A binder for this site on the dipicolinate synthase subunit A N-terminal domain-containing protein from Eubacteriales faces a mixed surface: it must cover leucines and tyrosines while accommodating the arginines and aspartates beside them.

Target sequence: MNQSATLAVVGGDVRQAYLASLLRADGHTVRTYALERRPVEGCAAVSDPRAGFADVQAVILPLPIQHGDAQLNAPLSNAPHPLADILDAIPAGTLALAGSVPFWVHARAVQNDLRLLDYLSRDELAIRNAVPVSFGYRPVRRREQ

The starting design was a 63-residue minibinder with two helices: MTEEEFILDLAAYILYNSQDLYEEFFDEDDTEEEIEENEKLFEEALKGLRKEYKEYEKARKKQ

Here is the predicted structure of the unmutated complex.
Amino acid sequence: MNQSATLAVVGGDVRQAYLASLLRADGHTVRTYALERRPVEGCAAVSDPRAGFADVQAVILPLPIQHGDAQLNAPLSNAPHPLADILDAIPAGTLALAGSVPFWVHARAVQNDLRLLDYLSRDELAIRNAVPVSFGYRPVRRREQ
Amino acid sequence: MTEEEFILDLAAYILYNSQDLYEEFFDEDDTEEEIEENEKLFEEALKGLRKEYKEYEKARKKQ
């Protein structure tokens, strides 16, 4: 039996929204931030990052974490989100998960006493083969590729 | 495994292993109609990815 946790799923594209739904289906309490274009059933969408990131076991950030000039990768948000503001809203000591993390983000995480882990630093997961997932699923295109 | 490790493992598995699939389903030149249709297909593919992850974890525990 999995133990439940309180989690914040922050930013990202439809992959982040789907992950939030899986975590909710597994029985976790899930808050979402910067995903307002794709509401996730059963998850509490928050508008204040400080309140939203309080008392969570992890803040789950996107892969890649950054888009453009130091902005959070958040195509499902209606607003830009300076990445530094996101990092500063996470309480000290909190686990933060992210992908393709640039050096300046690591440095800020150290300054803020965050436990930042990069998805891509997991050698075991990097070896795993995703080919079976892609079988039988093809995108629809109505014009030449 | 701790609960943090399970959460990290699931998140990394979903996001890392769906990266190439996401790029196949979504293109900057897609029309709005294509985007809507492909989102449905992509979500079905993601359900397959979670099912495979769960089976992988079961098989590993039976070693």

All structures and binding changes described here were predicted by computation, not observed experimentally. Each mutant was built on, and compared with, the best design so far, called the template. Target residues are always identified as such; all others belong to the binder.

## Mutant 1

Substituting E to K at position 37 left predicted binding about the same. In helix 2, E37 had touched target V140 and formed a salt bridge with target R142. Lysine found no lasting partner, but the binder shifted and made contacts elsewhere, perhaps compensating. The starting design remained the template.

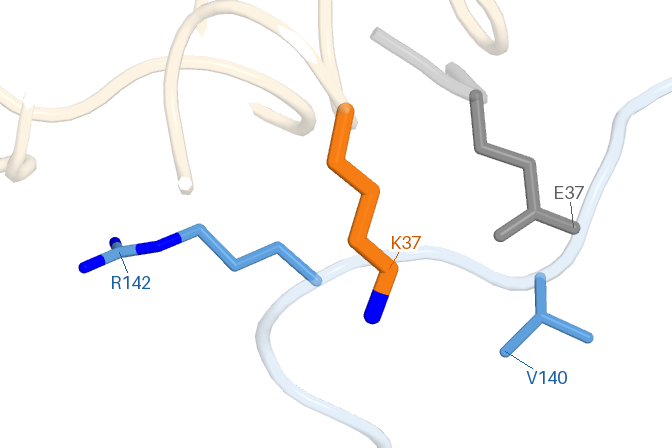
E to K at position 37, with the old side chain gray, the new one orange, and target V140 and R142 blue. Each close-up shows one of several predicted models, with close polar atoms joined by dashes; the text counts only contacts that most of the models share.

## Mutant 2

E to P at position 43 made little difference in silico and was not kept. Proline only grazed target R38, and the salt bridges from both E43 and E39 to that arginine disappeared, suggesting that they contributed little here.

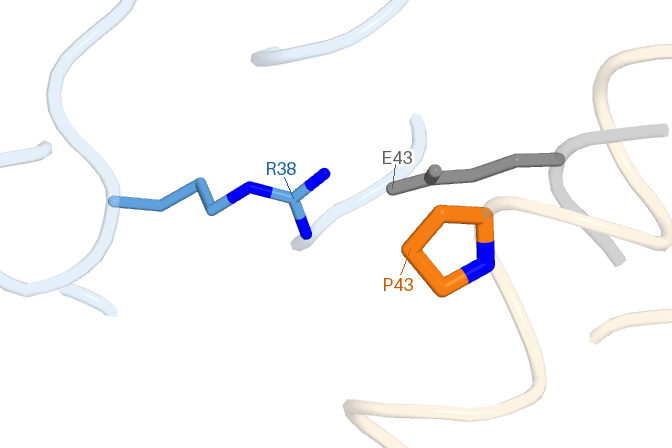
E to P at position 43, with target R38.

## Mutant 3

L to Y at position 8 and L to N at position 15 together gave a predicted gain, and this mutant became the template. In helix 1, tyrosine retained leucine's contacts with target L97, Y119 and R122, added target L117, and hydrogen-bonded to the backbone of target D118. Asparagine exchanged nonpolar contacts with target L19 and L63 for hydrogen bonds to target R15 and Q16. This comparison alone could not apportion the credit.

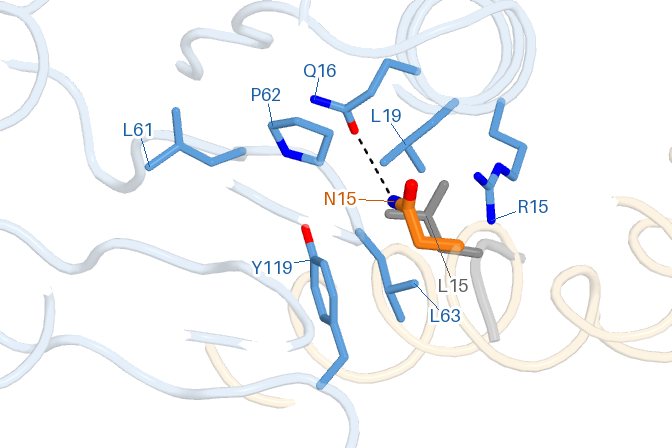
L to N at position 15, with target R15, Q16, L19, L63 and Y119.

## Mutant 4

With Y to K at position 8 and L to E at position 41, the mutant underperformed in silico. Lysine lost tyrosine's hydrogen bond and its packing against target L117, Y119 and R122, while position 41 released target P139. The binder also shifted, and either substitution could have been responsible.

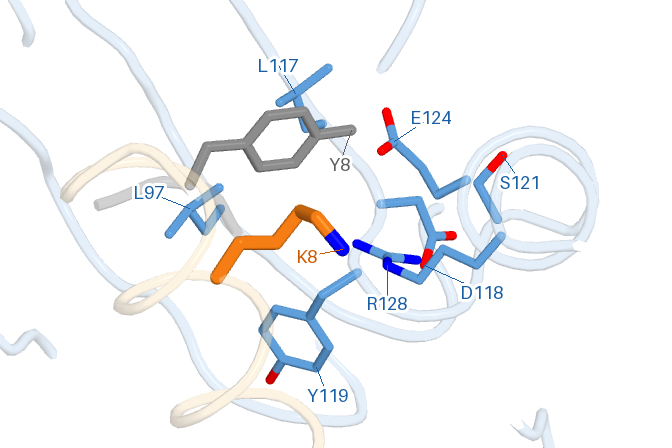
Y to K at position 8, with target L97, D118, Y119 and E124.

## Mutant 5

R to A at position 50 was predicted to boost binding greatly and was carried forward. Arginine had rested against target L22; alanine lay against target Y18, as K47 now did too. A small, helix-favoring side chain may have let helix 2 settle more comfortably on this hydrophobic patch.

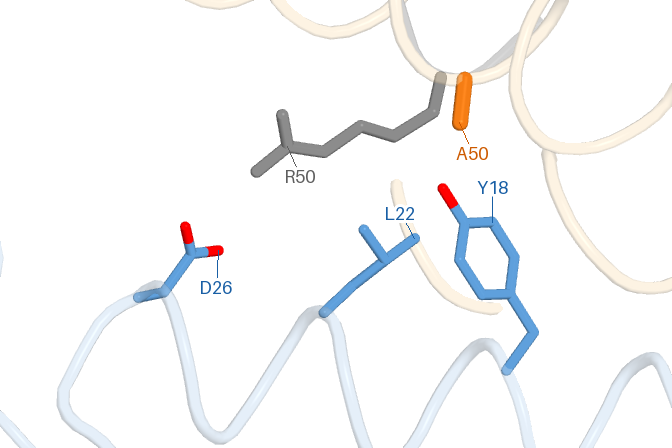
R to A at position 50, with target Y18, L22 and D26.

## Mutant 6

The mutant carrying Y to Q at both positions 13 and 16 was superior by the score and became the template. Y13 had only brushed target V131, and Q13 made no persistent contact. Binder Q16 kept tyrosine's contacts with target L63 and L120 and added target Y119, to which N15 now hydrogen-bonded. Neither ring seemed necessary, although their separate effects were unresolved.

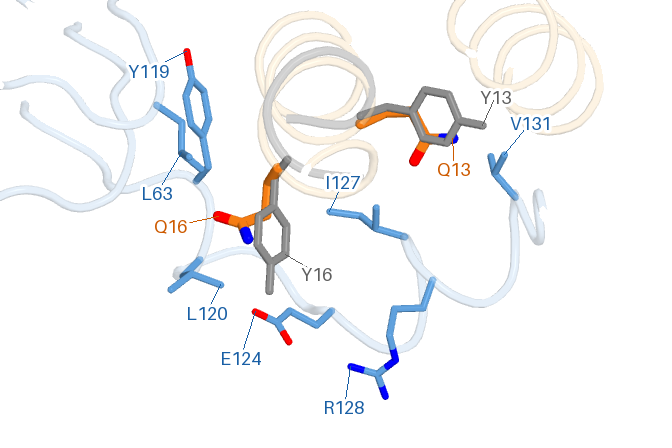
Y to Q at positions 13 and 16, with target L63, Y119, L120 and V131.

## Mutant 7

Reverting Y to L at position 8 caused a large predicted loss. Leucine still touched target L97 and R122, but not target L117 or Y119, and had no hydroxyl to offer the backbone of target D118. This single substitution isolated tyrosine's value, which probably lay in combining a broad ring with a hydrogen bond.

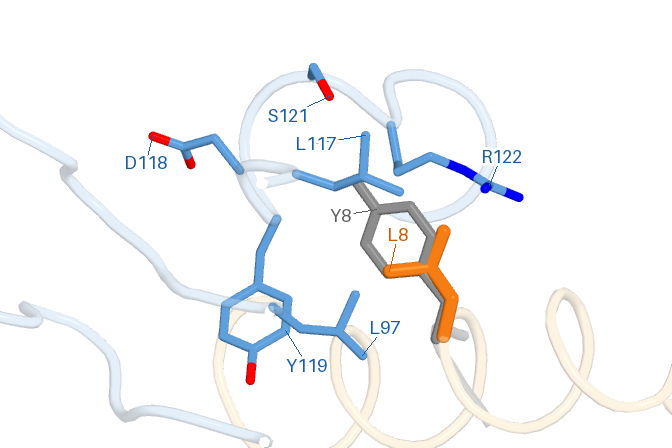
Y to L at position 8, with target L97, L117, D118, Y119 and R122.

## Mutant 8

Combining E to K at position 43 with A to R at position 50 sharply diminished predicted binding. Lysine gave up the salt bridge to target R38. Arginine paired with target D26 but lost alanine's contact with target Y18. The result agreed with the earlier preference for alanine, though lysine may have shared the blame.

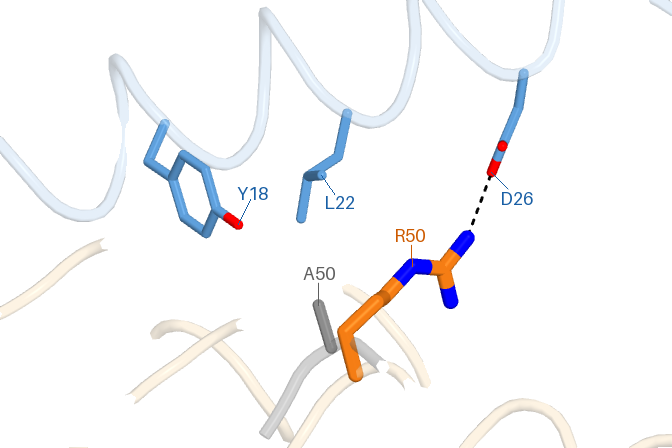
A to R at position 50, with target Y18, L22 and D26.

## Mutant 9

After L to F at position 46, the design was predicted to bind much more weakly. Phenylalanine kept leucine's contacts with target R15 and Y18 and added target V14, but the binder moved, losing hydrogen bonds to target Y119 and D13. The ring was probably too bulky for the original arrangement.

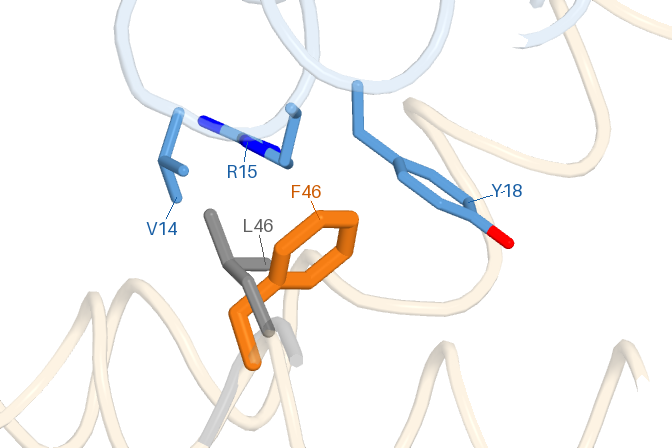
L to F at position 46, with target V14, R15 and Y18 and the old binder overlaid on the new pose.

## Mutant 10

Y to E at position 8, paired with F to Y at position 25, was far inferior by the score. Glutamate formed a salt bridge with target R128 but lost tyrosine's contacts with target L117, D118, Y119 and R122 as the binder repositioned. Y25 hydrogen-bonded to the backbone of target P139 while leaving target Y137 and R138. Removing Y8 was a plausible cause, though not isolated here.

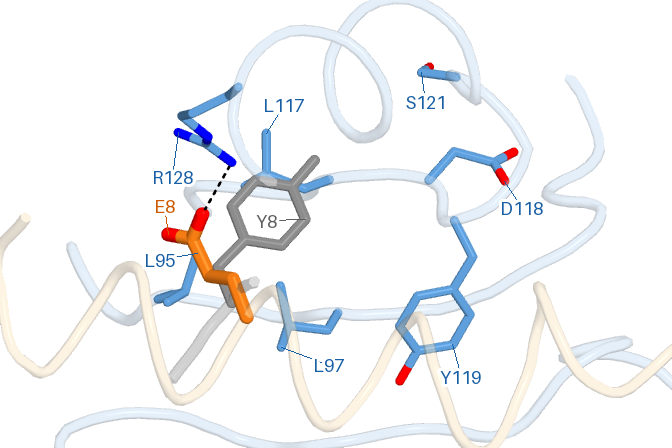
Y to E at position 8, with target L95, L97, D118 and R128.

## Mutant 11

A to V at position 45 outperformed the template in silico and was adopted. Alanine had touched target Y137, whereas valine had no consistent partner on the target. The contacts did not explain the gain.

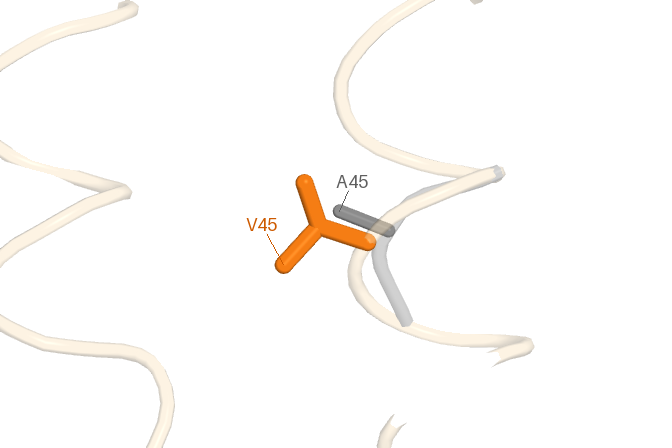
A to V at position 45, with the old binder overlaid on the new pose and no target residue near enough to draw.

## Mutant 12

L to R at position 10 and L to Y at position 21 produced a predicted loss. Arginine traded leucine's packing against target L19 and L22 for a salt bridge with target D26. Tyrosine, where leucine had lacked a stable contact, touched target V131 and hydrogen-bonded to its backbone. These additions apparently failed to repay the contacts lost.

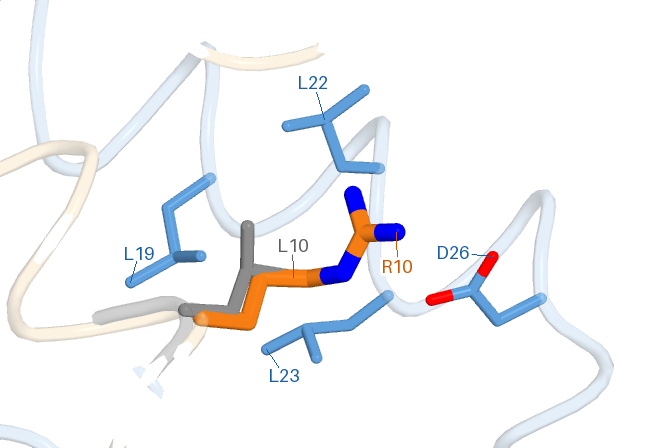
L to R at position 10, with target L19, L22 and D26 and the old binder overlaid on the new pose.

## Mutant 13

A to F at position 12 with L to Y at position 21 roughly tied the template by the score, and neither was retained. Phenylalanine kept alanine's contact with target Y119 but lost target R122, while tyrosine reached target V131 and Y137. The effects might have been small or opposed.

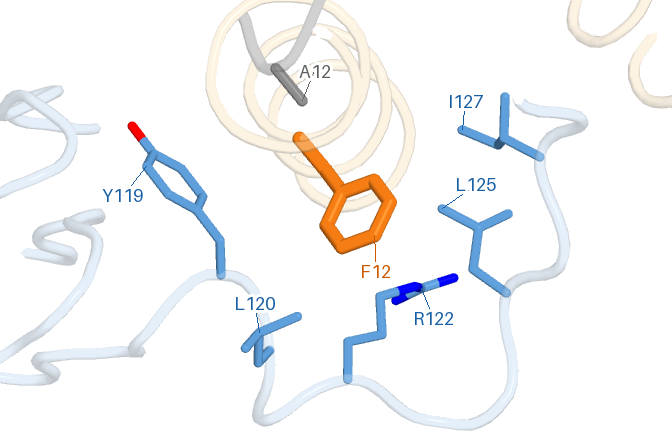
A to F at position 12, with target Y119 and R122.

## Mutant 14

Q to A at position 16 plus L to Y at position 21 left predicted binding essentially unchanged, so the template stood. Alanine only skimmed target L63, Y119 and L120, against which glutamine had packed. Tyrosine's new contact with target P132 may have made up the difference.

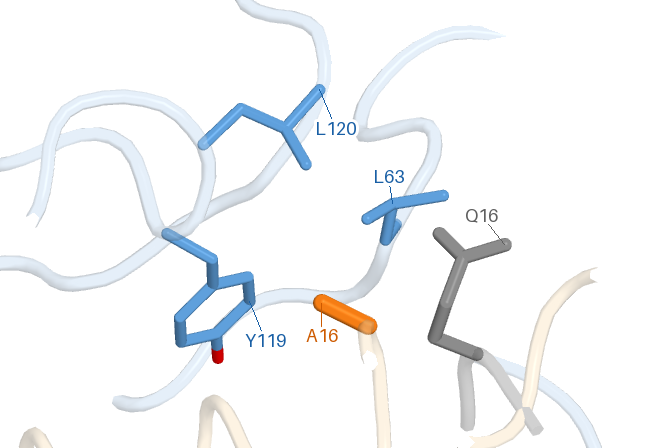
Q to A at position 16, with target L63, Y119 and L120.

## Mutant 15

Alone, L to R at position 10 was predicted to diminish binding greatly. Arginine still touched target L22 but lost target L19, and its salt bridge to target D26 came as K54 lost its own. The substitution thus seemed to sacrifice hydrophobic packing merely to exchange one ion pair for another.

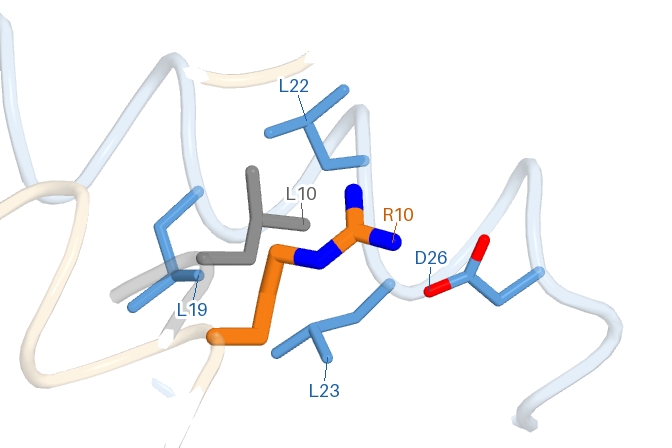
L to R at position 10, with target L19, L22, L23 and D26.

## Mutant 16

By itself, A to F at position 12 underperformed in silico. Phenylalanine touched target Y119 but no longer target R122, which also lost its salt bridge with D9. The ring may have crowded that arginine aside, and Y21 had probably masked the cost in mutant 13.

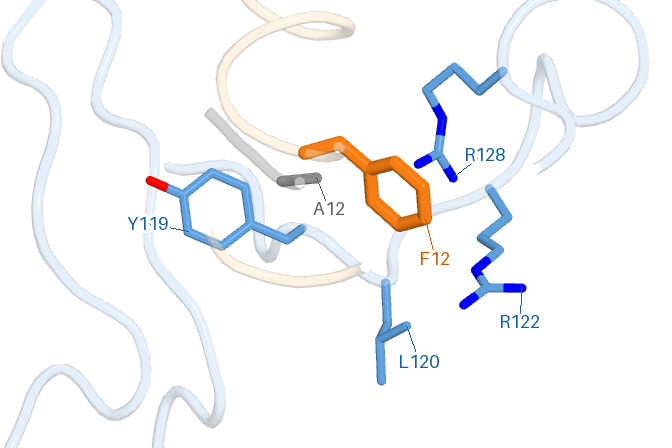
A to F at position 12, with target Y119, L120, R122 and R128.

## Mutant 17

Reverting N to L at position 15 was about neutral by the score, and asparagine stayed. Leucine replaced hydrogen bonds to target Q16 and Y119 with added packing against target R15, L19 and L63, apparently an even trade. Together with mutant 7, this pointed to Y8 as the main source of mutant 3's gain.

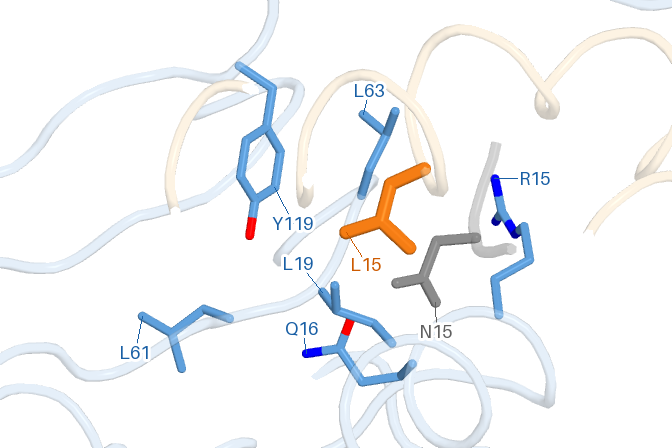
N to L at position 15, with target R15, Q16, L19, L63 and Y119.

## Mutant 18

L to R at position 10 with Q to A at position 16 brought a large predicted loss. Arginine again paired with target D26 and left target L19, while alanine largely withdrew from target L63, Y119 and L120. Given mutant 15, arginine alone could have accounted for the result.

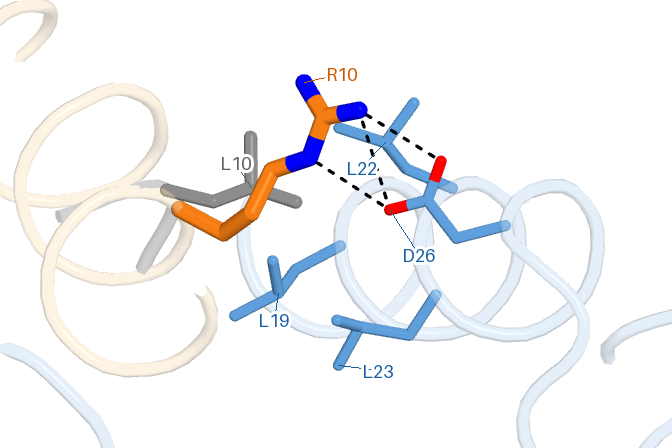
L to R at position 10, with target L19, L22, L23 and D26 and the old binder overlaid on the new pose.

## The final design

Mutant 11 was the best overall, predicted to bind far more tightly than the starting design. It carried L to Y at position 8, Y to Q at 13 and 16, L to N at 15, A to V at 45, and R to A at 50.

Final sequence: MTEEEFIYDLAAQINQNSQDLYEEFFDEDDTEEEIEENEKLFEEVLKGLAKEYKEYEKARKKQ

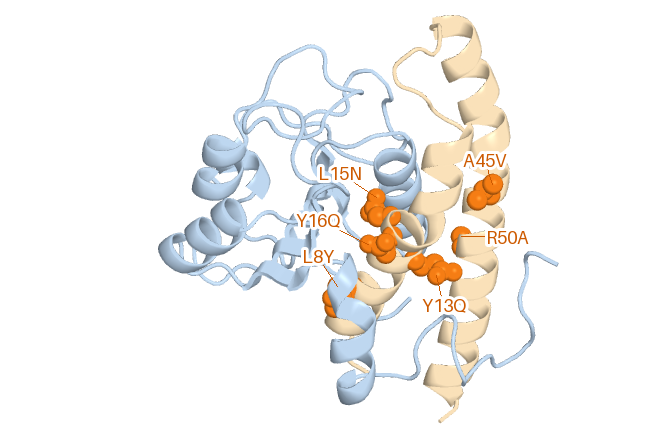
The final complex, with the target pale blue, the binder pale orange, and side chains differing from the start as orange spheres.

On helix 1, the predictions favored tyrosine at position 8, packed among target L97, L117, Y119 and R122 and hydrogen-bonded to the target backbone, and hydrophobic leucine at 10, against target L19 and L22. Position 15 accepted asparagine or leucine, and glutamines at 13 and 16 were favored as a pair. On helix 2, they favored leucine at 46, against target R15 and Y18, a small alanine at 50, beside target L22, and, for unclear reasons, valine at 45.

The predictions argued against replacing Y8, placing bulky phenylalanine at 12 or 46, or putting arginine at 10 or 50. In the models, this target rewarded well-fitted packing more reliably than new salt bridges.